The target was uL13, a protein of the large ribosomal subunit, from the archaeal class Thermoprotei; the sequence used may cover just one domain. The site was a mostly helical surface, edged by a short strand and loops, where hydrophobic side chains lay among charged ones.

Target sequence: MSEERVIVNGENQILGRMCSMVIRYLKEGKKVAIVNAKKIVISGDKRKVIEGYKLLFEVRTMYNPEKSGIRRPRNPQRIVKRTIRGMLPKNESGKKMLKMVKVYNDIPPYLQSEKMISFPEANNSRLKGYYVYLSEVAKEMGWRHA

Starting binder, a 92-residue minibinder: GLSLKERIKRFILVMVRIARRLAKKGLESAKEFLETVKKKVEEKGLDNFTKDDAEELFEQFLEIVKEYFGGFDFDVFINNLKDTMDDFLHHH

Folding the sequences together gives this model.
Amino acid sequence: MSEERVIVNGENQILGRMCSMVIRYLKEGKKVAIVNAKKIVISGDKRKVIEGYKLLFEVRTMYNPEKSGIRRPRNPQRIVKRTIRGMLPKNESGKKMLKMVKVYNDIPPYLQSEKMISFPEANNSRLKGYYVYLSEVAKEMGWRHA
Amino acid sequence: GLSLKERIKRFILVMVRIARRLAKKGLESAKEFLETVKKKVEEKGLDNFTKDDAEELFEQFLEIVKEYFGGFDFDVFINNLKDTMDDFLHHH
Repeated sequence: MSEERVIVNGENQILGRMCSMVIRYLKEGKKVAIVNAKKIVISGDKRKVIEGYKLLFEVRTMYNPEKSGIRRPRNPQRIVKRTIRGMLPKNESGKKMLKMVKVYNDIPPYLQSEKMISFPEANNSRLKGYYVYLSEVAKEMGWRHA
Repeated sequence: GLSLKERIKRFILVMVRIARRLAKKGLESAKEFLETVKKKVEEKGLDNFTKDDAEELFEQFLEIVKEYFGGFDFDVFINNLKDTMDDFLHHH
């Protein structure tokens, strides 16, 4: 039986809300591809959001400096994948669901003609305050891109 | 790796380092947290902190983080910190 796949366009999607909706598909046994991760948004004051993610990276580095992934720059793909990991159960079922998610910073060529969805509940048009693009957060954490 | 005692000590020191940063930005709850840690250090010494002490302090630490970084994606951020704490305290 072929697995159903859902392609989510992350553009202008609020990170937390989008990831919550994605987890519903994972619990249904569907594979999910998230594209345009660099255009996903995080609500809040830009300075505080960036400071928060730098703090999170610092905590992880200080926890285990010998096993630290400090040489692996934080990119939007990794931020999204880690966010989903934090929302999943800490068991074998959660690990299986995490493997069912593929995240791309842009739209990979083989997906460009595919039907994509986005979640109205997660659209940044629902924000009344400040927000920041995930690419901006990643750049402050050392991500380089064209 | 690190013994449980050293992992607890490092975890406390990370929270203190962050709280000092937030206290310099004017967050009164961060200053209160620092006083709480100072009192516990004076009572029992940092080397004698237990896993329960670390978890108790972490709950207070989470409240100062919630206050300072409040926003729409706040719960996601907090879950990442809790995930890190869980790995930290239960990893061998």

Every structure and change in binding described here was computed by a predictive model, and none was measured. The binder met the target with its first, third and fourth helices, and each variant was built on the current lead and compared with it.

Asp73→Glu, in the binder's fourth helix, left predicted affinity about the same and was not kept. The longer acid still hydrogen-bonded to the backbone of target Gly16 and touched Ile42, though the backbone hydrogen bond to Ser43 disappeared.

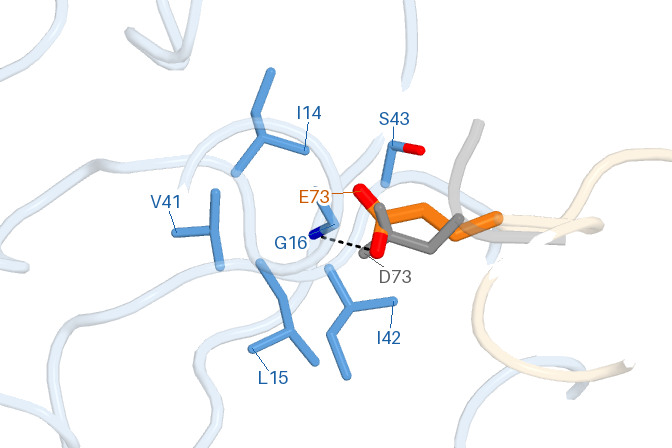
Asp73→Glu near target Gly16, Ile42 and Ser43, with the old side chain in gray, the new one in orange and target residues in blue. The close-ups each come from a single predicted structure, whose polar contacts are dashed; the discussion ignores those that don't recur across predictions.

Phe77→Leu, a turn further along, ranked better and became the current lead. Both side chains rested on target Gly52 and Leu56, while binder Ile18 gained contact with target Glu58. Leucine may have sat more easily against the target helix, though the unchanged partners offered little explanation.

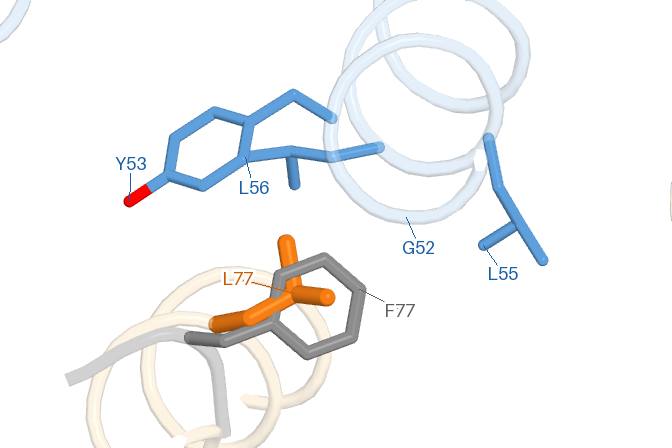
Phe77→Leu beside target Gly52, Tyr53, Leu55 and Leu56.

With Phe11→Met, in the first helix, predicted affinity rose, and the mutation was carried forward. Phenylalanine had only grazed target Val59, whereas methionine packed against Tyr63. Its flexible chain probably reached a surface that the rigid ring could not.

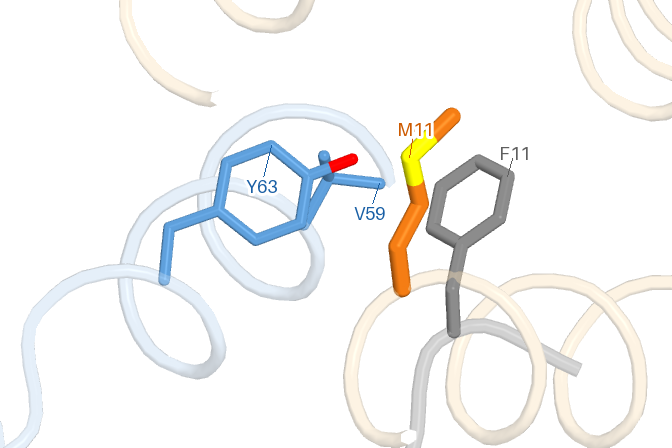
Phe11→Met with target Val59 and Tyr63.

The fourth-helix pair Asn80→Gln/Thr84→Leu was predicted to be harmless but no help, so the current lead stood. Gln80 added a hydrogen bond to target Thr83. Leu84 gave up threonine's hydrogen bond to target Arg60, but touched Leu56 and bonded to Tyr63 through the backbone. Binder Asp83 lost its salt bridges to target Arg82 and Arg85, so gains and losses may have cancelled.

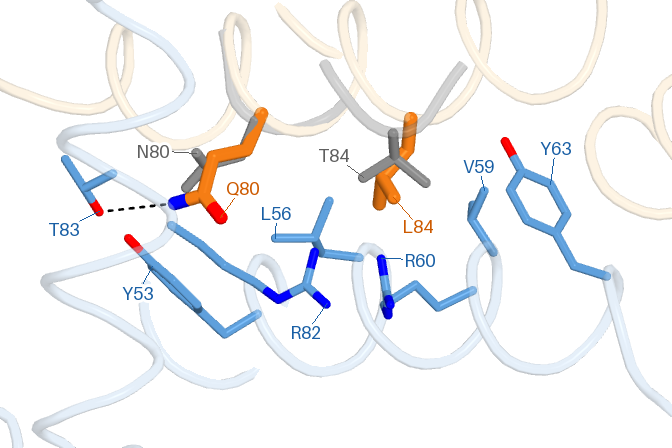
Asn80→Gln/Thr84→Leu among target Leu56, Arg60, Tyr63 and Thr83.

Leu77→Ile ranked worse and was dropped. Isoleucine kept target Gly52 and Tyr53 but missed Leu56, and binder Phe74 came away from target Lys48 and Val49. Branching closer to the backbone seemed to fit poorly in these surroundings.

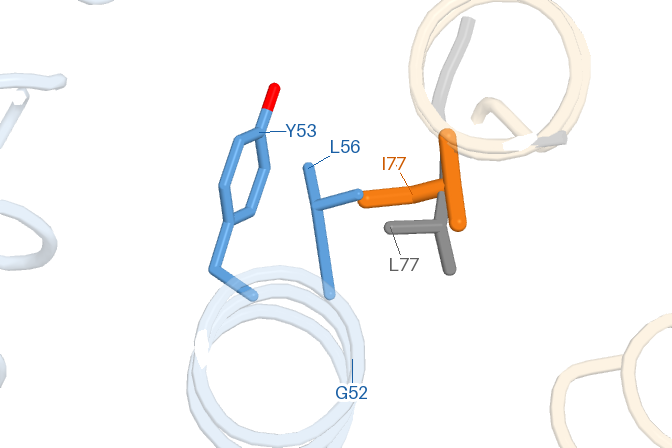
Leu77→Ile facing target Gly52, Tyr53 and Leu56.

Predicted affinity fell with Asn79→Asp, also in the fourth helix. Asparagine had brushed target Gly86, and aspartate found no lasting partner. An unpaired charge may have been costly here, but so small a contact change did not explain the result.

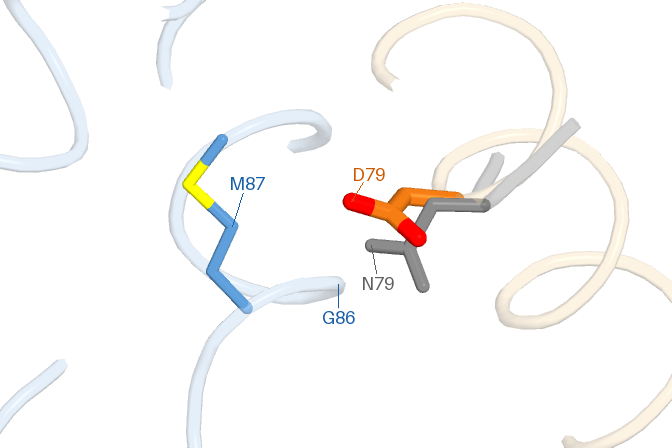
Asn79→Asp near target Gly86 and Met87.

Leu2→Arg/Arg17→Phe/Asp87→Asn ranked far worse. In the binder's first helix, Arg17 had formed a salt bridge with target Glu58, and phenylalanine made no stable contact in its place. Asn87, in the fourth helix, traded a salt bridge with target Arg85 for packing on Tyr63, while Arg2, in the opening loop, only skimmed the target. The lost charge pairs were a plausible cause, though no mutation could be blamed individually.

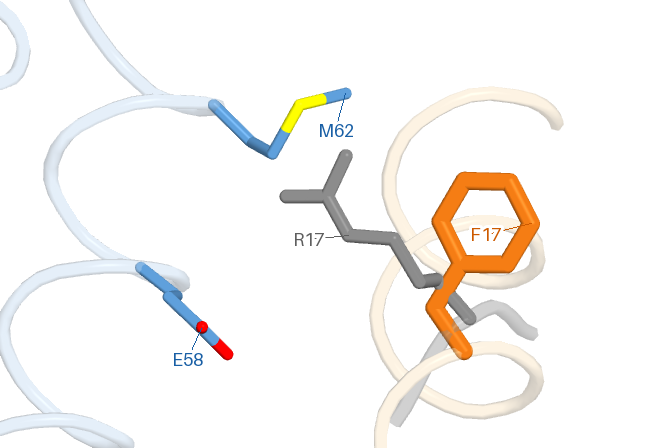
The binder's Arg17→Phe mutation opposite target Glu58 and Met62.

Thr84→Tyr was predicted to be harmful. The ring lay against target Arg60 and Tyr63, but the hydrogen bond to Arg60 vanished, as did binder Asp83's salt bridge to target Arg82. Leucine had lost those too without an overall penalty, albeit alongside Gln80, so tyrosine's bulk may have been the problem.

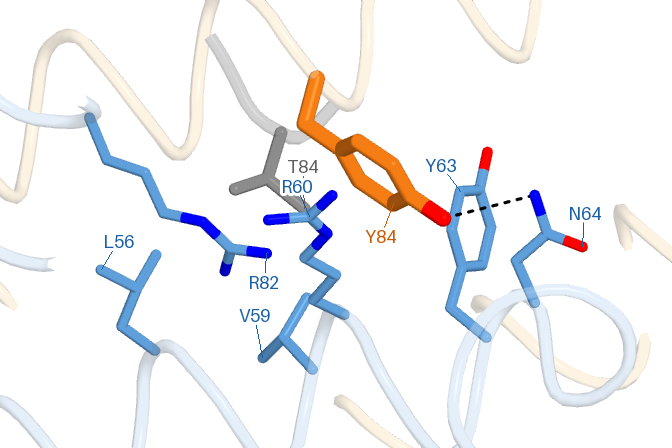
Thr84→Tyr beside target Arg60, Tyr63 and Arg82.

Phe72→Glu/Asp73→Trp/Asn80→Gln, all in the fourth helix, raised predicted affinity and gave a new lead. Glu72 formed a salt bridge with the target's Arg17, which phenylalanine had hardly reached. Trp73 replaced a hydrogen bond to target Ser43 with broad packing over Ile42, Ser43, Lys48 and Val49, as binder Phe74 left the latter pair. Gln80 stayed on target Leu56. Both the charge pairing and the large ring looked well suited, but their contributions were not separated.

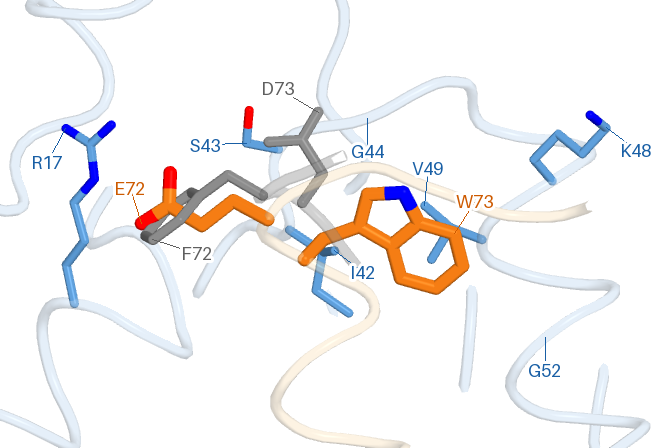
Phe72→Glu/Asp73→Trp with target Arg17, Ile42, Ser43, Lys48 and Val49.

Leu2→Phe made no real difference to the ranking and was left out. Leucine had made no consistent contact, and the ring only grazed target Tyr63, suggesting that this end of the binder contributed little.

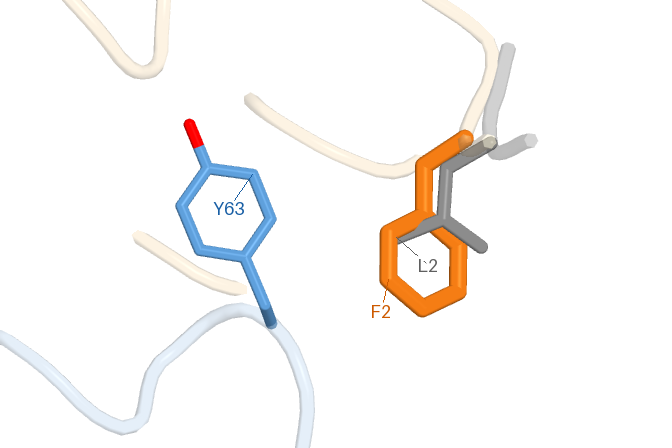
Leu2→Phe near target Tyr63.

Arg17→Tyr/Phe88→Leu/His92→Tyr ranked worse. Binder Tyr17 packed on target Met62 but could not replace the salt bridge to Glu58, which also lost contact with binder Ile18. Leu88, in the fourth helix, still met target Tyr63, and the terminal residue stayed clear of the interface. Losing the arginine was again a suspect, and again it came with other mutations.

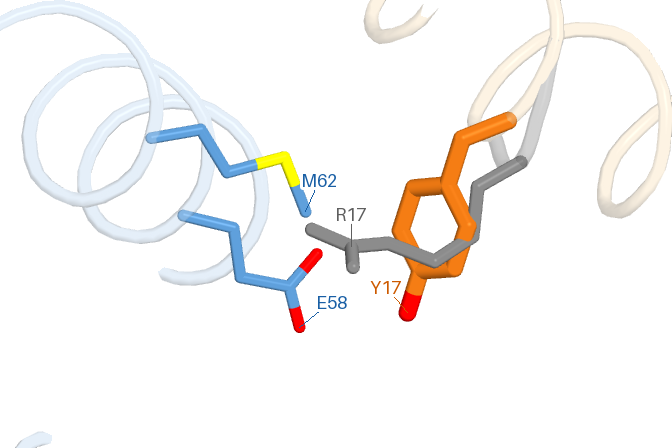
The binder's Arg17→Tyr mutation beside target Glu58 and Met62.

Val76→Tyr, in the fourth helix, lowered predicted affinity. Valine had rested on target Thr83, whereas tyrosine reached toward Gly16 and Met87 instead, and binder Trp73 slipped off target Ser43. The ring was probably too large for valine's niche.

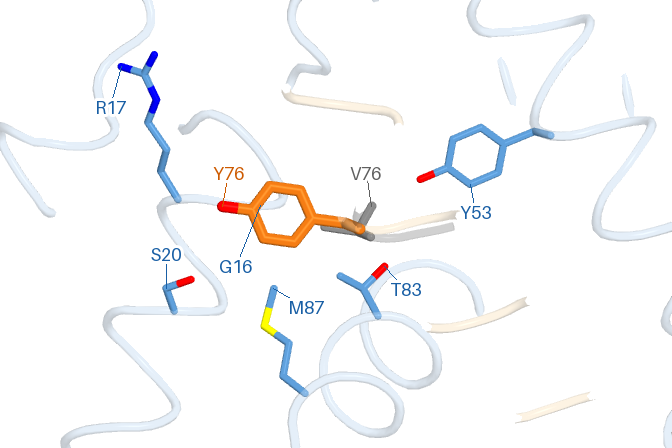
Val76→Tyr among target Gly16, Thr83 and Met87.

His91→Asn, in the binder's tail, ranked level with the current lead and was not adopted. Histidine had no regular partner and asparagine only brushed target Tyr63. New contacts from binder Arg10 and Met11 to target Met62 brought no evident benefit.

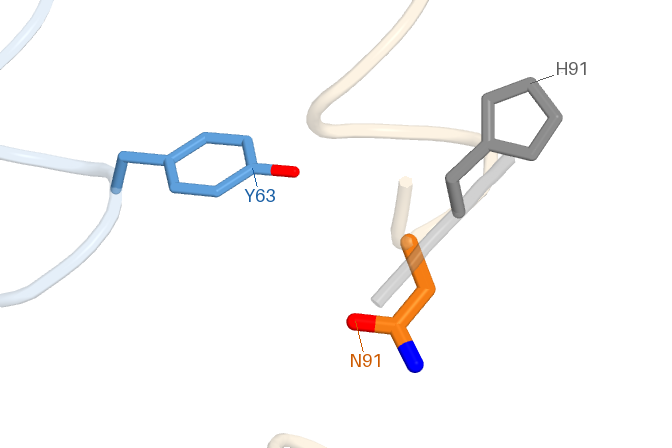
His91→Asn near target Tyr63.

Val76→Pro/Leu77→Ile was predicted to be helpful, and both mutations were kept. Proline held valine's contact with target Thr83. Isoleucine packed on target Gly52 and Tyr53 and also reached Leu56, which leucine no longer touched in the current lead. This reversed the earlier result with Leu77→Ile, so its fit apparently depended on its neighbors. Proline, which restricts the backbone, may have repositioned it, but Glu72, Trp73 and Gln80 had also arrived since then.

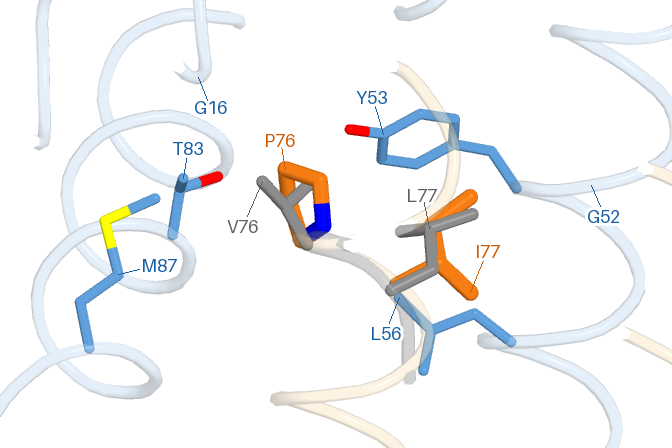
Val76→Pro/Leu77→Ile against target Gly52, Tyr53, Leu56 and Thr83.

Predicted affinity dropped with Gln80→Tyr. Glutamine had packed on target Leu56 and Arg82 and hydrogen-bonded to Arg60. Tyrosine touched Leu56, Val59 and Arg60 but made no such bond, and binder Leu81 lost target Leu55 and Leu56. The ring may have crowded its neighbor off this hydrophobic patch.

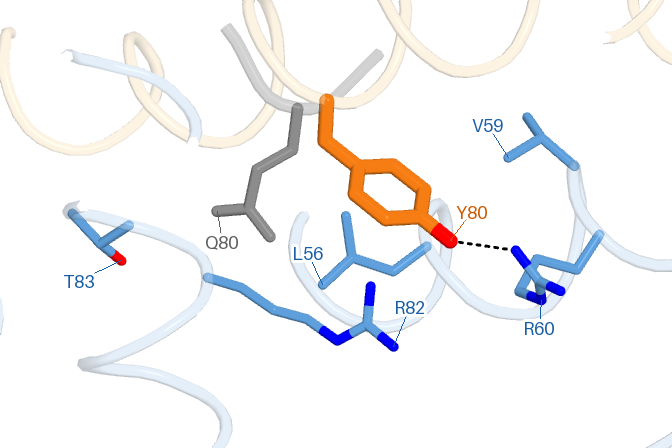
Gln80→Tyr with target Leu56, Val59, Arg60 and Arg82.

Leu81→Met/Phe88→Leu ranked worse. Both new side chains kept the old partners: target Leu55, Leu56 and Val59 for position 81, and Tyr63 for position 88. Elsewhere, binder Arg17 stopped packing on target Glu58, and binder Thr84 left target Tyr63. The fit may have loosened, but the contacts did not reveal which mutation mattered.

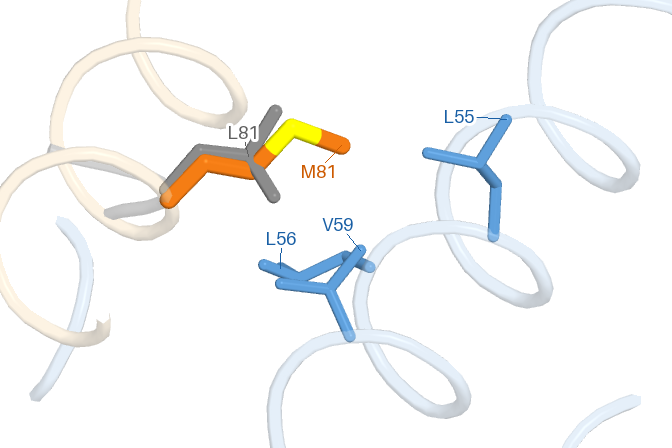
Leu81→Met over target Leu55, Leu56 and Val59.

Phe69→Leu, in the third helix, cut predicted affinity sharply. The phenyl ring had spanned target Lys48, Glu51, Gly52 and Leu55, while leucine reached only Gly52, and binder Ile77 lost target Leu56. Glycine leaves a hollow on a helix surface, and a broad, flat ring probably covered this one and its rim far better.

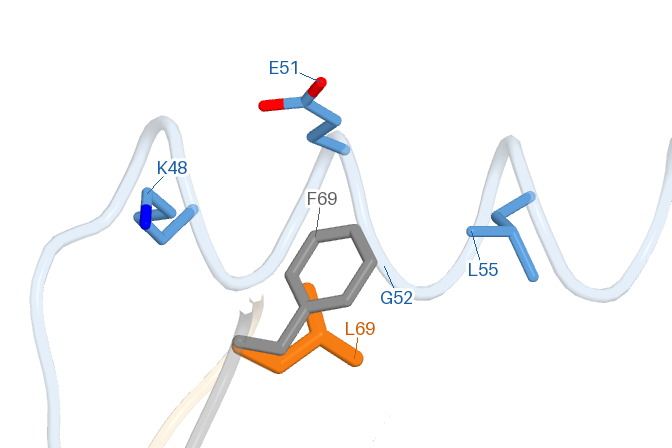
Phe69→Leu at target Lys48, Glu51, Gly52 and Leu55.

The best design overall carried Phe11→Met/Phe72→Glu/Asp73→Trp/Val76→Pro/Phe77→Ile/Asn80→Gln. It ranked far better than the starting binder, and its interface was predicted with confidence.

Final sequence: GLSLKERIKRMILVMVRIARRLAKKGLESAKEFLETVKKKVEEKGLDNFTKDDAEELFEQFLEIVKEYFGGEWFDPIINQLKDTMDDFLHHH

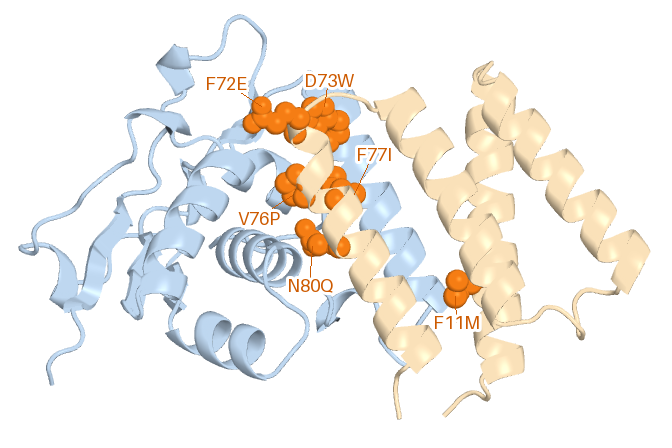
The final complex, with the target in pale blue, the binder in pale orange and side chains that differ from the start as orange spheres.

For this target, the predictions favored a closely fitted hydrophobic core over its Gly52, Leu55 and Leu56. That meant an aromatic ring at binder position 69, leucine at 81, and an aliphatic residue at 77 matched to its neighbors. Around the core, they favored flexible Met11 against target Tyr63, a compact residue at 76 on target Thr83, and an amide at 80 near target Arg60. Trp73, covering target Ile42, Ser43, Lys48 and Val49, was favored as part of a group with Glu72 and Gln80.

At the rim, the preferred design paired opposite charges: binder Arg17 and Arg21 with target Glu58, Lys25 with target Glu51, Glu72 with target Arg17, and Asp87 with target Lys90, although none of these pairs was tested alone. The predictions argued against shrinking Phe69, putting tyrosine at 76, 80 or 84, or placing an acid at 79. More tentatively, they discouraged replacing binder Arg17 with an aromatic residue or Phe88 with leucine, and they showed little to gain at the chain ends.